# Antibody substitutions against a Streptomyces peptidoglycan-binding domain-containing protein

Target (residues unprefixed): MSRGDQGPEVVELQQRLKEKWMYWGDLDGDYDRQVEDAVRQYQWENRIRTDRVGVYGPDTRRKLESETREP

Starting antibody Fv (heavy chain H:, light chain L:, each numbered sequentially): VH: EVQLQESGPGLVKPGGSLSLSCAASGFTFSSYDMSWVRQTPERGLEWVAYISKKGSSTYAPSTVKGRFTVSRDNAKNTLYLQMNSLTSEDTAVYYCAATDDDYPGAFAYWGQGTLVTVSS VL: DIQMTQSPASLSASVGDRVTITCRASENINYYLAWYQQKPGKSPKLLVYNIDSLLEGVPSRFSGSGSGTDFSLTISSLQPEDFATYYCQHAHYRNITFGSGTKLEIK

The predicted pose of the binder on its target:
Amino acid sequence: MSRGDQGPEVVELQQRLKEKWMYWGDLDGDYDRQVEDAVRQYQWENRIRTDRVGVYGPDTRRKLESETREP
Amino acid sequence: EVQLQESGPGLVKPGGSLSLSCAASGFTFSSYDMSWVRQTPERGLEWVAYISKKGSSTYAPSTVKGRFTVSRDNAKNTLYLQMNSLTSEDTAVYYCAATDDDYPGAFAYWGQGTLVTVSS
Amino acid sequence: DIQMTQSPASLSASVGDRVTITCRASENINYYLAWYQQKPGKSPKLLVYNIDSLLEGVPSRFSGSGSGTDFSLTISSLQPEDFATYYCQHAHYRNITFGSGTKLEIK
Repeated sequence: MSRGDQGPEVVELQQRLKEKWMYWGDLDGDYDRQVEDAVRQYQWENRIRTDRVGVYGPDTRRKLESETREP
Repeated sequence: EVQLQESGPGLVKPGGSLSLSCAASGFTFSSYDMSWVRQTPERGLEWVAYISKKGSSTYAPSTVKGRFTVSRDNAKNTLYLQMNSLTSEDTAVYYCAATDDDYPGAFAYWGQGTLVTVSS
Repeated sequence: DIQMTQSPASLSASVGDRVTITCRASENINYYLAWYQQKPGKSPKLLVYNIDSLLEGVPSRFSGSGSGTDFSLTISSLQPEDFATYYCQHAHYRNITFGSGTKLEIK
């Protein structure tokens, strides 16, 4: 998932990033600049270099899902 | 011209409660995340509440957790802070502040501040 | 929580001087560091965001720099209107934290 995506999978991402205090915006299902910045910050903090910066790829998803509750 | 104007009762006894409001004009209020920031000479600036553009997410530091509740009414262009269980440590000037997505993580606009005194 | 240690607490300098104010974070931080100016009786005014980006309208004598844990605000040629208190601020990384402030007095 990346900038411009929409839907319930983005809501789940937003909820998981909120649990980590990385995303402070609304749970509205829009992968906007705030979501992109939160994913970038999560990748930086967790040293995830295999996914594109700001893109919620497989390695970023696996790490975040291991640390957060299933909504 | 962006304007933020705080208001509310200025004096309250320890253990009491009060509500602050912040009236916004000169910009599209619903497009901004909002915060409350307080200030004393001894502790300086301290963030105390954050609310997302639509109000679906709120945050507060542990120093005020459970005592302060932030809310907003986008139809009235107004930000609110409910403060409960107040102590003398809550005496401060309270500012409302807006985050602009163009300056991520920073407070681009500030109100003039309103003094809250918690004193017997 | 990340703490921001700001120094010096106060500083006296003359018009035309170059002054540097520092802010140290308790942990490595990313880009979300800002600087504010506050004059007596006024609210804070944002000067610098994202470590080194000046807001439009801020005089070019102000500059931000730094990385990791060490950050600075520099005024290259101090003017009378620069008498104020300056605060650093970090956000987005678990909470929002301000430095303790540096009071700049002009002699």

All structures and binding effects here are computed, not measured.

## Glutamate in place of H:Asp33

Q: I'm tempted to drop glutamate at H:33. Would I miss a better predicted binder?

A: No, predicted binding declines sharply. Glutamate keeps aspartate's hydrogen bond to Gln34 and adds a salt bridge with Arg33, but H:Lys53 loses its bond to Gln34 and H:Gly55 its bond to Asp26. The longer side chain may unsettle neighbouring CDR-H2. The starting antibody remains the working design.

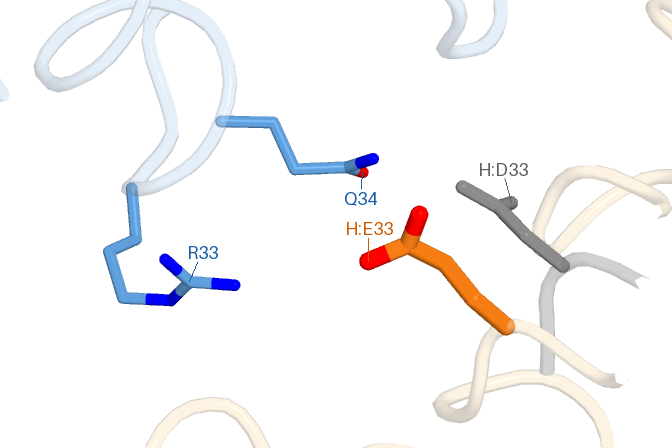
Glutamate in place of H:Asp33 near Arg33 and Gln34, with the old side chain gray, the new orange and target residues blue. Dashes in these pictures mark polar contacts in a single prediction; the discussion ignores those that don't recur across predictions.

## Proline in place of L:Tyr93

Q: Is proline at L:93 predicted to improve on the working design?

A: No, they are roughly equal. Tyrosine rests against Glu45, whereas proline meets Met22, and L:Asn28 settles against Trp44. The exchanges seem to balance, and tyrosine stays.

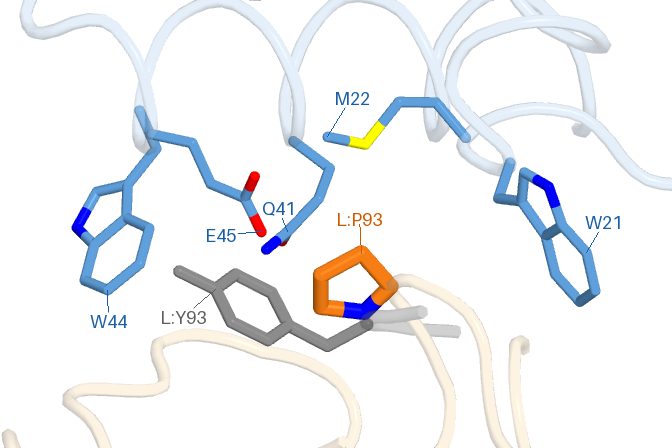
Proline in place of L:Tyr93, with Met22, Trp44 and Glu45.

## Tyrosine in place of L:Asn28

Q: Is tyrosine at L:28 expected to enhance or reduce affinity?

A: Neither is expected. Both residues only graze Trp44, so the ring finds little to stack on. Asparagine stays.

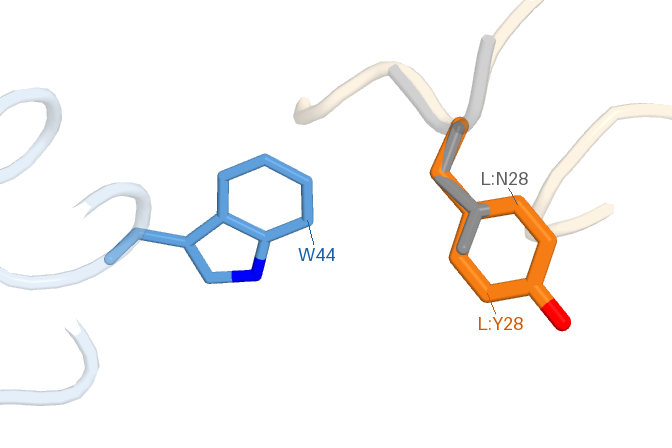
Tyrosine in place of L:Asn28, with Trp44.

## Aspartate in place of L:Tyr93

Q: Does aspartate at L:93 give tighter or looser predicted binding?

A: Tighter, and it joins the working design. Aspartate gives up the Glu45 contact and only brushes Trp21 and Trp24. Elsewhere, L:Tyr31 now lies against Gln41 and Trp44, and H:Pro104 against Asp37, though H:Ser56, H:Tyr59 and L:Asn30 lose hydrogen bonds. The benefit may come from this resettling; since proline brings no gain, removing tyrosine is not enough.

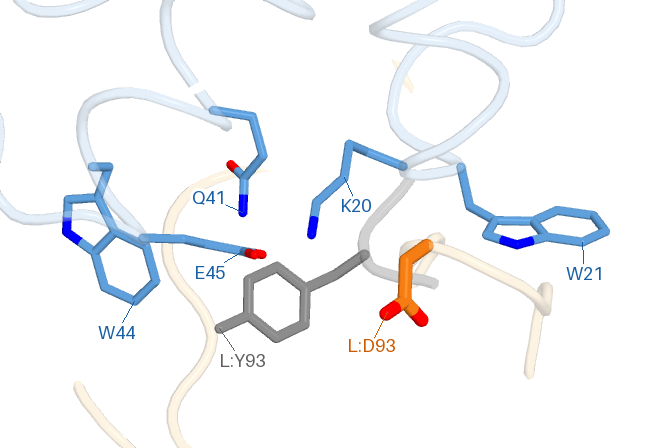
Aspartate in place of L:Tyr93, with Trp21, Trp44 and Glu45.

## Glutamine in place of H:Ser57

Q: I'm tempted to drop glutamine at H:57. Would I miss a better predicted binder?

A: Yes, keep it; predicted binding improves. Serine hydrogen-bonds to Lys18 and the Gly25 backbone. Glutamine retains the Lys18 bond and lies along Gly25 and Leu27, while L:Tyr32 closes against Asp37. Its length probably lets it cover the target loop while still bonding. It enters the working design.

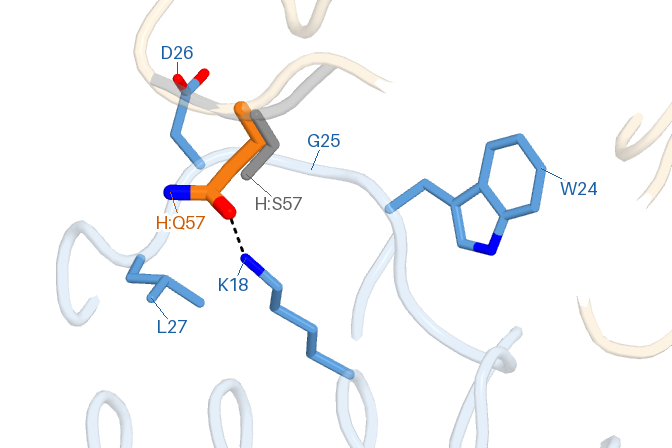
Glutamine in place of H:Ser57, with Lys18, Gly25 and Leu27.

## Threonine in place of H:Gln57

Q: Is threonine at H:57 predicted to be an improvement?

A: No, a step backward. Threonine bonds to the backbone of Trp24 and Gly25, but lacks glutamine's Lys18 bond and its packing on Gly25 and Leu27. Like serine, it seems too short to cover this patch. Glutamine stays.

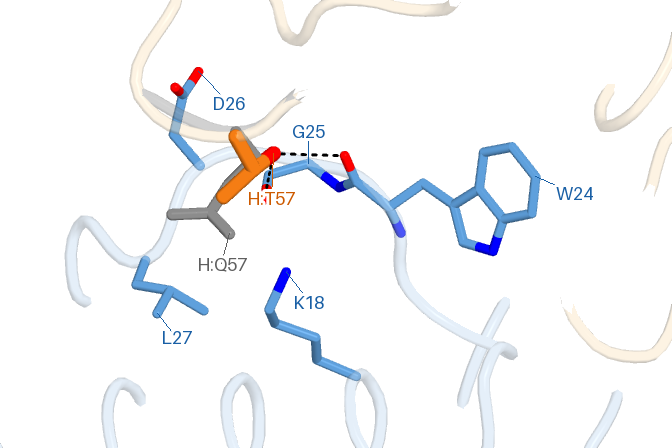
Threonine in place of H:Gln57, with Lys18, Trp24, Gly25 and Leu27.

## Lysine in place of L:Tyr31

Q: Is lysine at L:31 expected to enhance or reduce affinity?

A: Neither is expected. Tyrosine lies against Gln41 and Trp44, while lysine scarcely reaches Gln41. The contacts do not explain why the loss costs so little. Tyrosine stays.

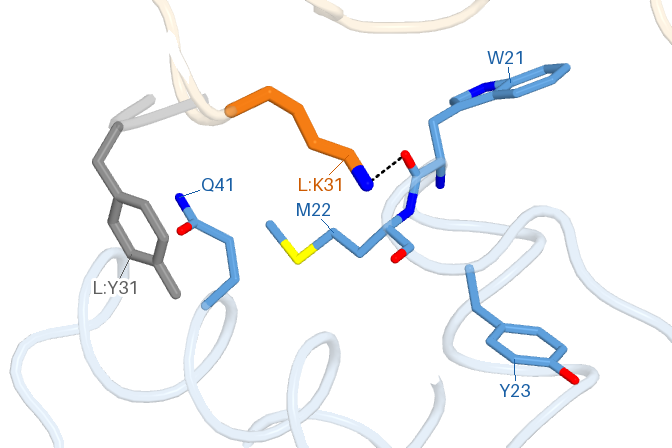
Lysine in place of L:Tyr31, with Met22 and Gln41, the old binder overlaid on the new pose.

## Tyrosine in place of L:Asn95

Q: Does tyrosine at L:95 give tighter or looser predicted binding?

A: Neither; it is predicted to bind about as well. Both side chains merely skim Trp24, so the extra aromatic surface appears unused. Asparagine stays.

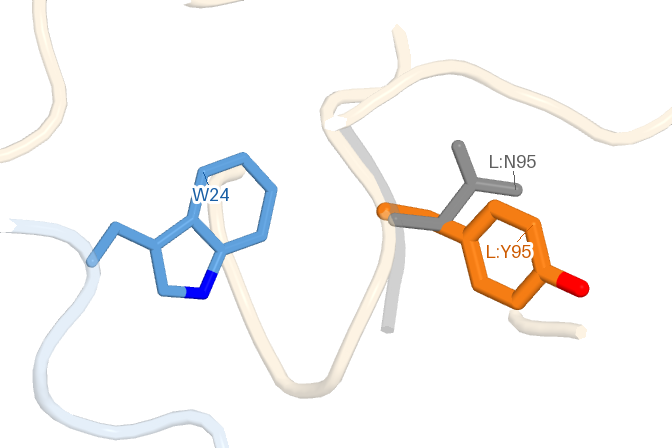
Tyrosine in place of L:Asn95, with Trp24.

## Aspartate in place of H:Ser56

Q: I'm tempted to drop aspartate at H:56. Would I miss a better predicted binder?

A: No, drop it; predicted binding falls steeply. Serine bonds to Asp26 through both backbone and hydroxyl, whereas the variant cannot be placed reliably on the target. Replacing a hydrogen-bond donor with a negative charge beside Asp26 probably causes repulsion.

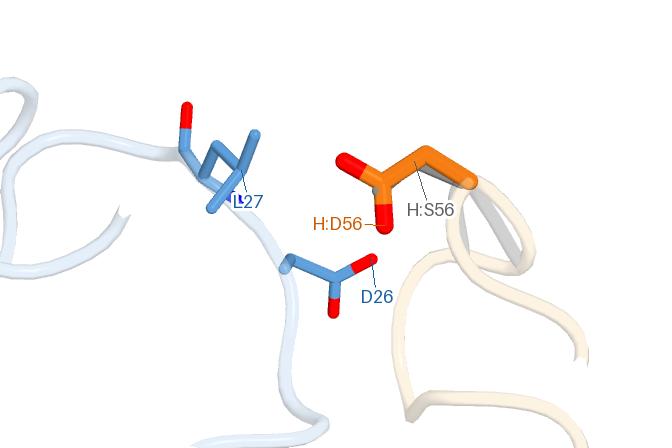
Aspartate in place of H:Ser56, with Asp26 and Leu27, overlaid on the earlier design's pose.

## Phenylalanine in place of L:Tyr31

Q: Is phenylalanine at L:31 predicted to improve on the working design?

A: No, they are roughly equal. The ring still meets Gln41 and Trp44 and adds Arg40. Together with the lysine variant, this suggests a tolerant position where the hydroxyl matters little. Tyrosine stays.

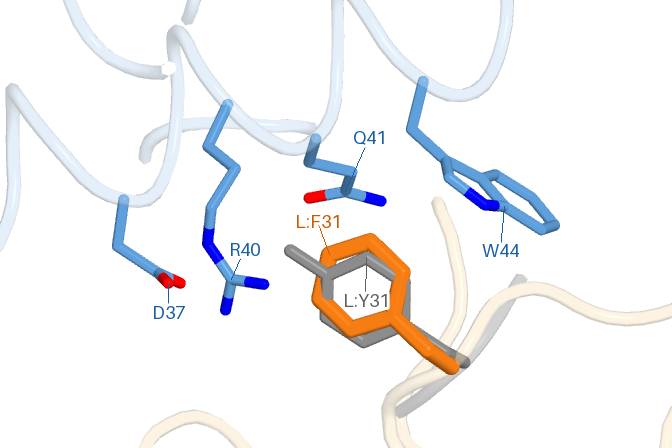
Phenylalanine in place of L:Tyr31, with Arg40, Gln41 and Trp44.

## Arginine in place of H:Tyr50

Q: Is arginine at H:50 expected to enhance or reduce affinity?

A: Neither is expected. Arginine rests on Trp24 as tyrosine does, plausibly because its flat guanidinium group also suits an aromatic face. H:Tyr59 gains a bond to the Trp24 backbone, while L:Tyr32 loses packing against Asp37. Tyrosine stays.

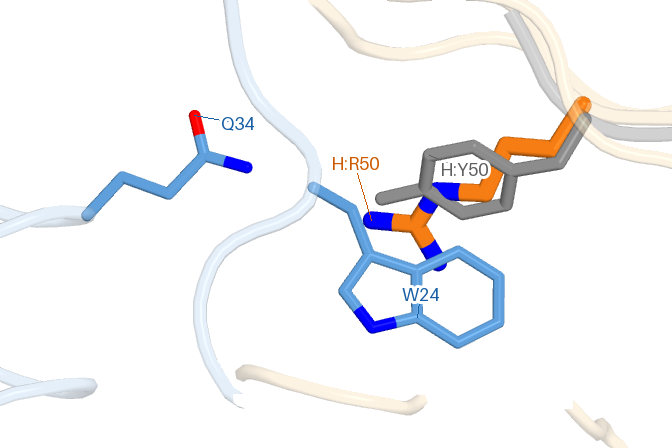
Arginine in place of H:Tyr50, with Trp24 and Gln34.

## Tyrosine in place of H:Asp33

Q: Does tyrosine at H:33 give tighter or looser predicted binding?

A: Much looser. The ring presses against Gly25 and Gln34 but lacks aspartate's hydrogen bond. H:Asp101 picks up a bond to Gln34, yet H:Pro104 and L:Tyr32 both lose Asp37. As with glutamate, extra size seems to disturb surrounding contacts. Aspartate stays.

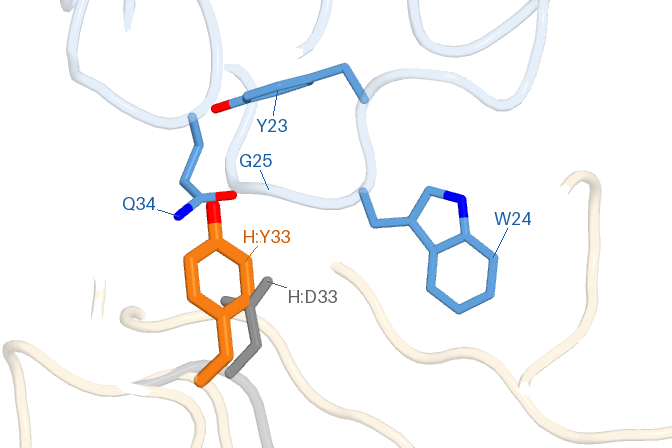
Tyrosine in place of H:Asp33, with Gly25 and Gln34.

## Isoleucine in place of L:Tyr32

Q: I'm tempted to drop isoleucine at L:32. Would I miss a better predicted binder?

A: Yes, predicted binding improves, so it joins the working design. Tyrosine hydrogen-bonds to Asp37 and lies against Asp37 and Gln41; isoleucine keeps only Gln41. However, L:Asn30 regains its bond to Gln41 and L:His92 meets Glu45. The smaller side chain may let the light chain sit better against this helix.

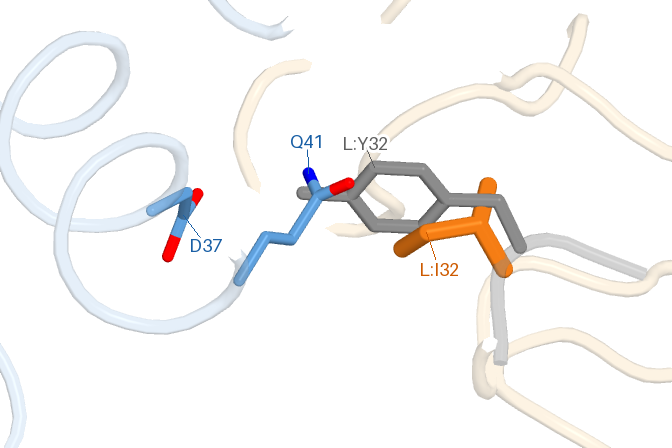
Isoleucine in place of L:Tyr32, with Asp37 and Gln41.

## Asparagine in place of H:Lys53

Q: Is asparagine at H:53 predicted to be an improvement?

A: No, a large step backward. Lysine bonds to Gln34 and, through its backbone, to Asp26; the variant has no dependable modelled pose. Asparagine may lack the reach, or the positive charge suited to this acidic region. Lysine stays.

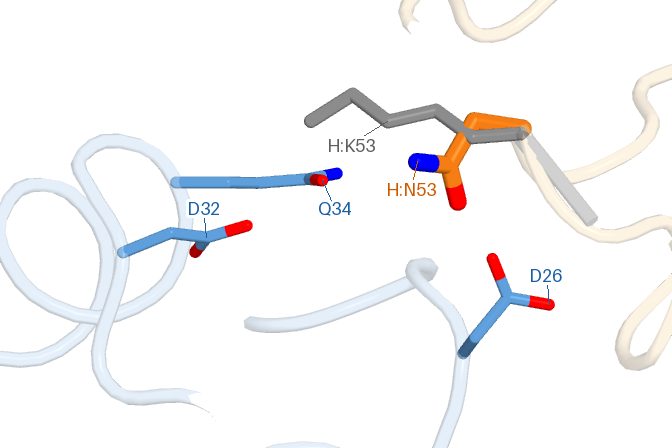
Asparagine in place of H:Lys53, with Asp26, Asp32 and Gln34, overlaid on the earlier design's pose.

## Aspartate in place of H:Ser56, with L:Ile32 present

Q: On this working design, is aspartate at H:56 expected to enhance or reduce affinity?

A: It is expected to reduce it greatly. Serine's two bonds to Asp26 again give way to an uncertain pose, consistent with charge repulsion that the light-chain substitution cannot offset. Serine stays.

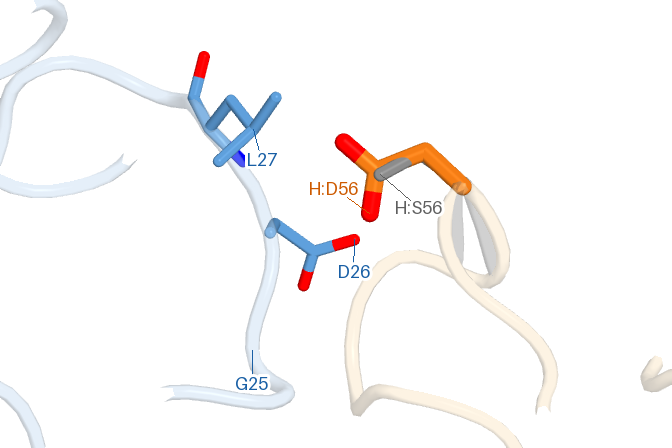
Aspartate in place of H:Ser56, with Gly25, Asp26 and Leu27, overlaid on the earlier design's pose.

## What the predictions favor

The best design carries L:Asp93, H:Gln57 and L:Ile32. It is predicted to bind far better than the starting antibody, with a confidently modelled interface.

Final sequence: VH: EVQLQESGPGLVKPGGSLSLSCAASGFTFSSYDMSWVRQTPERGLEWVAYISKKGSQTYAPSTVKGRFTVSRDNAKNTLYLQMNSLTSEDTAVYYCAATDDDYPGAFAYWGQGTLVTVSS VL: DIQMTQSPASLSASVGDRVTITCRASENINYILAWYQQKPGKSPKLLVYNIDSLLEGVPSRFSGSGSGTDFSLTISSLQPEDFATYYCQHAHDRNITFGSGTKLEIK

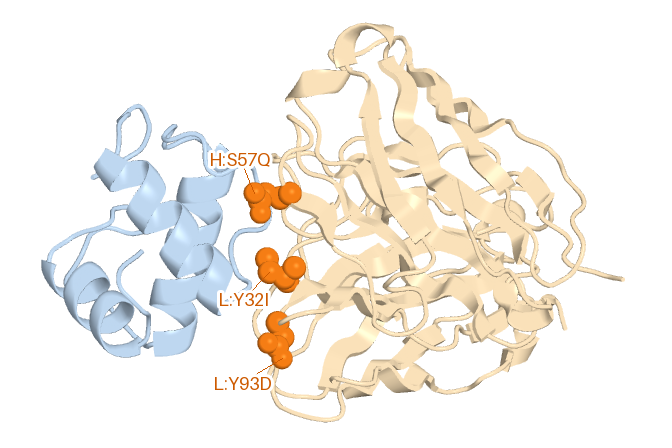
The final complex, with the target pale blue, the binder pale orange and substituted side chains as orange spheres.

The predictions favor hydrogen-bond donors and positive charge around the target's acidic loop. H:Ser52, H:Lys53, H:Lys54 and H:Ser56 bond to Asp26, and H:Lys54 pairs with Asp28. Beside them, H:57 favors a long polar side chain that reaches Lys18 and covers Gly25 and Leu27. Compact H:Asp33 suits Gln34, while H:Asp102 pairs with Arg33.

Trp24 sits against the large side chains of H:Trp47, H:Tyr50, H:Tyr59 and L:Ile96, with arginine tolerated at H:50. Along the helix bearing Gln41, Trp44 and Glu45, the models favor isoleucine at L:32, with L:Asn30 and L:His92 supplying hydrogen bonds. Aspartate is preferred at L:93, apparently indirectly.

The predictions argue against enlarging H:33, shortening H:57, putting asparagine at H:53 or placing a negative charge at H:56. Adding tyrosine at the fringe, at L:28 or L:95, brings no expected gain.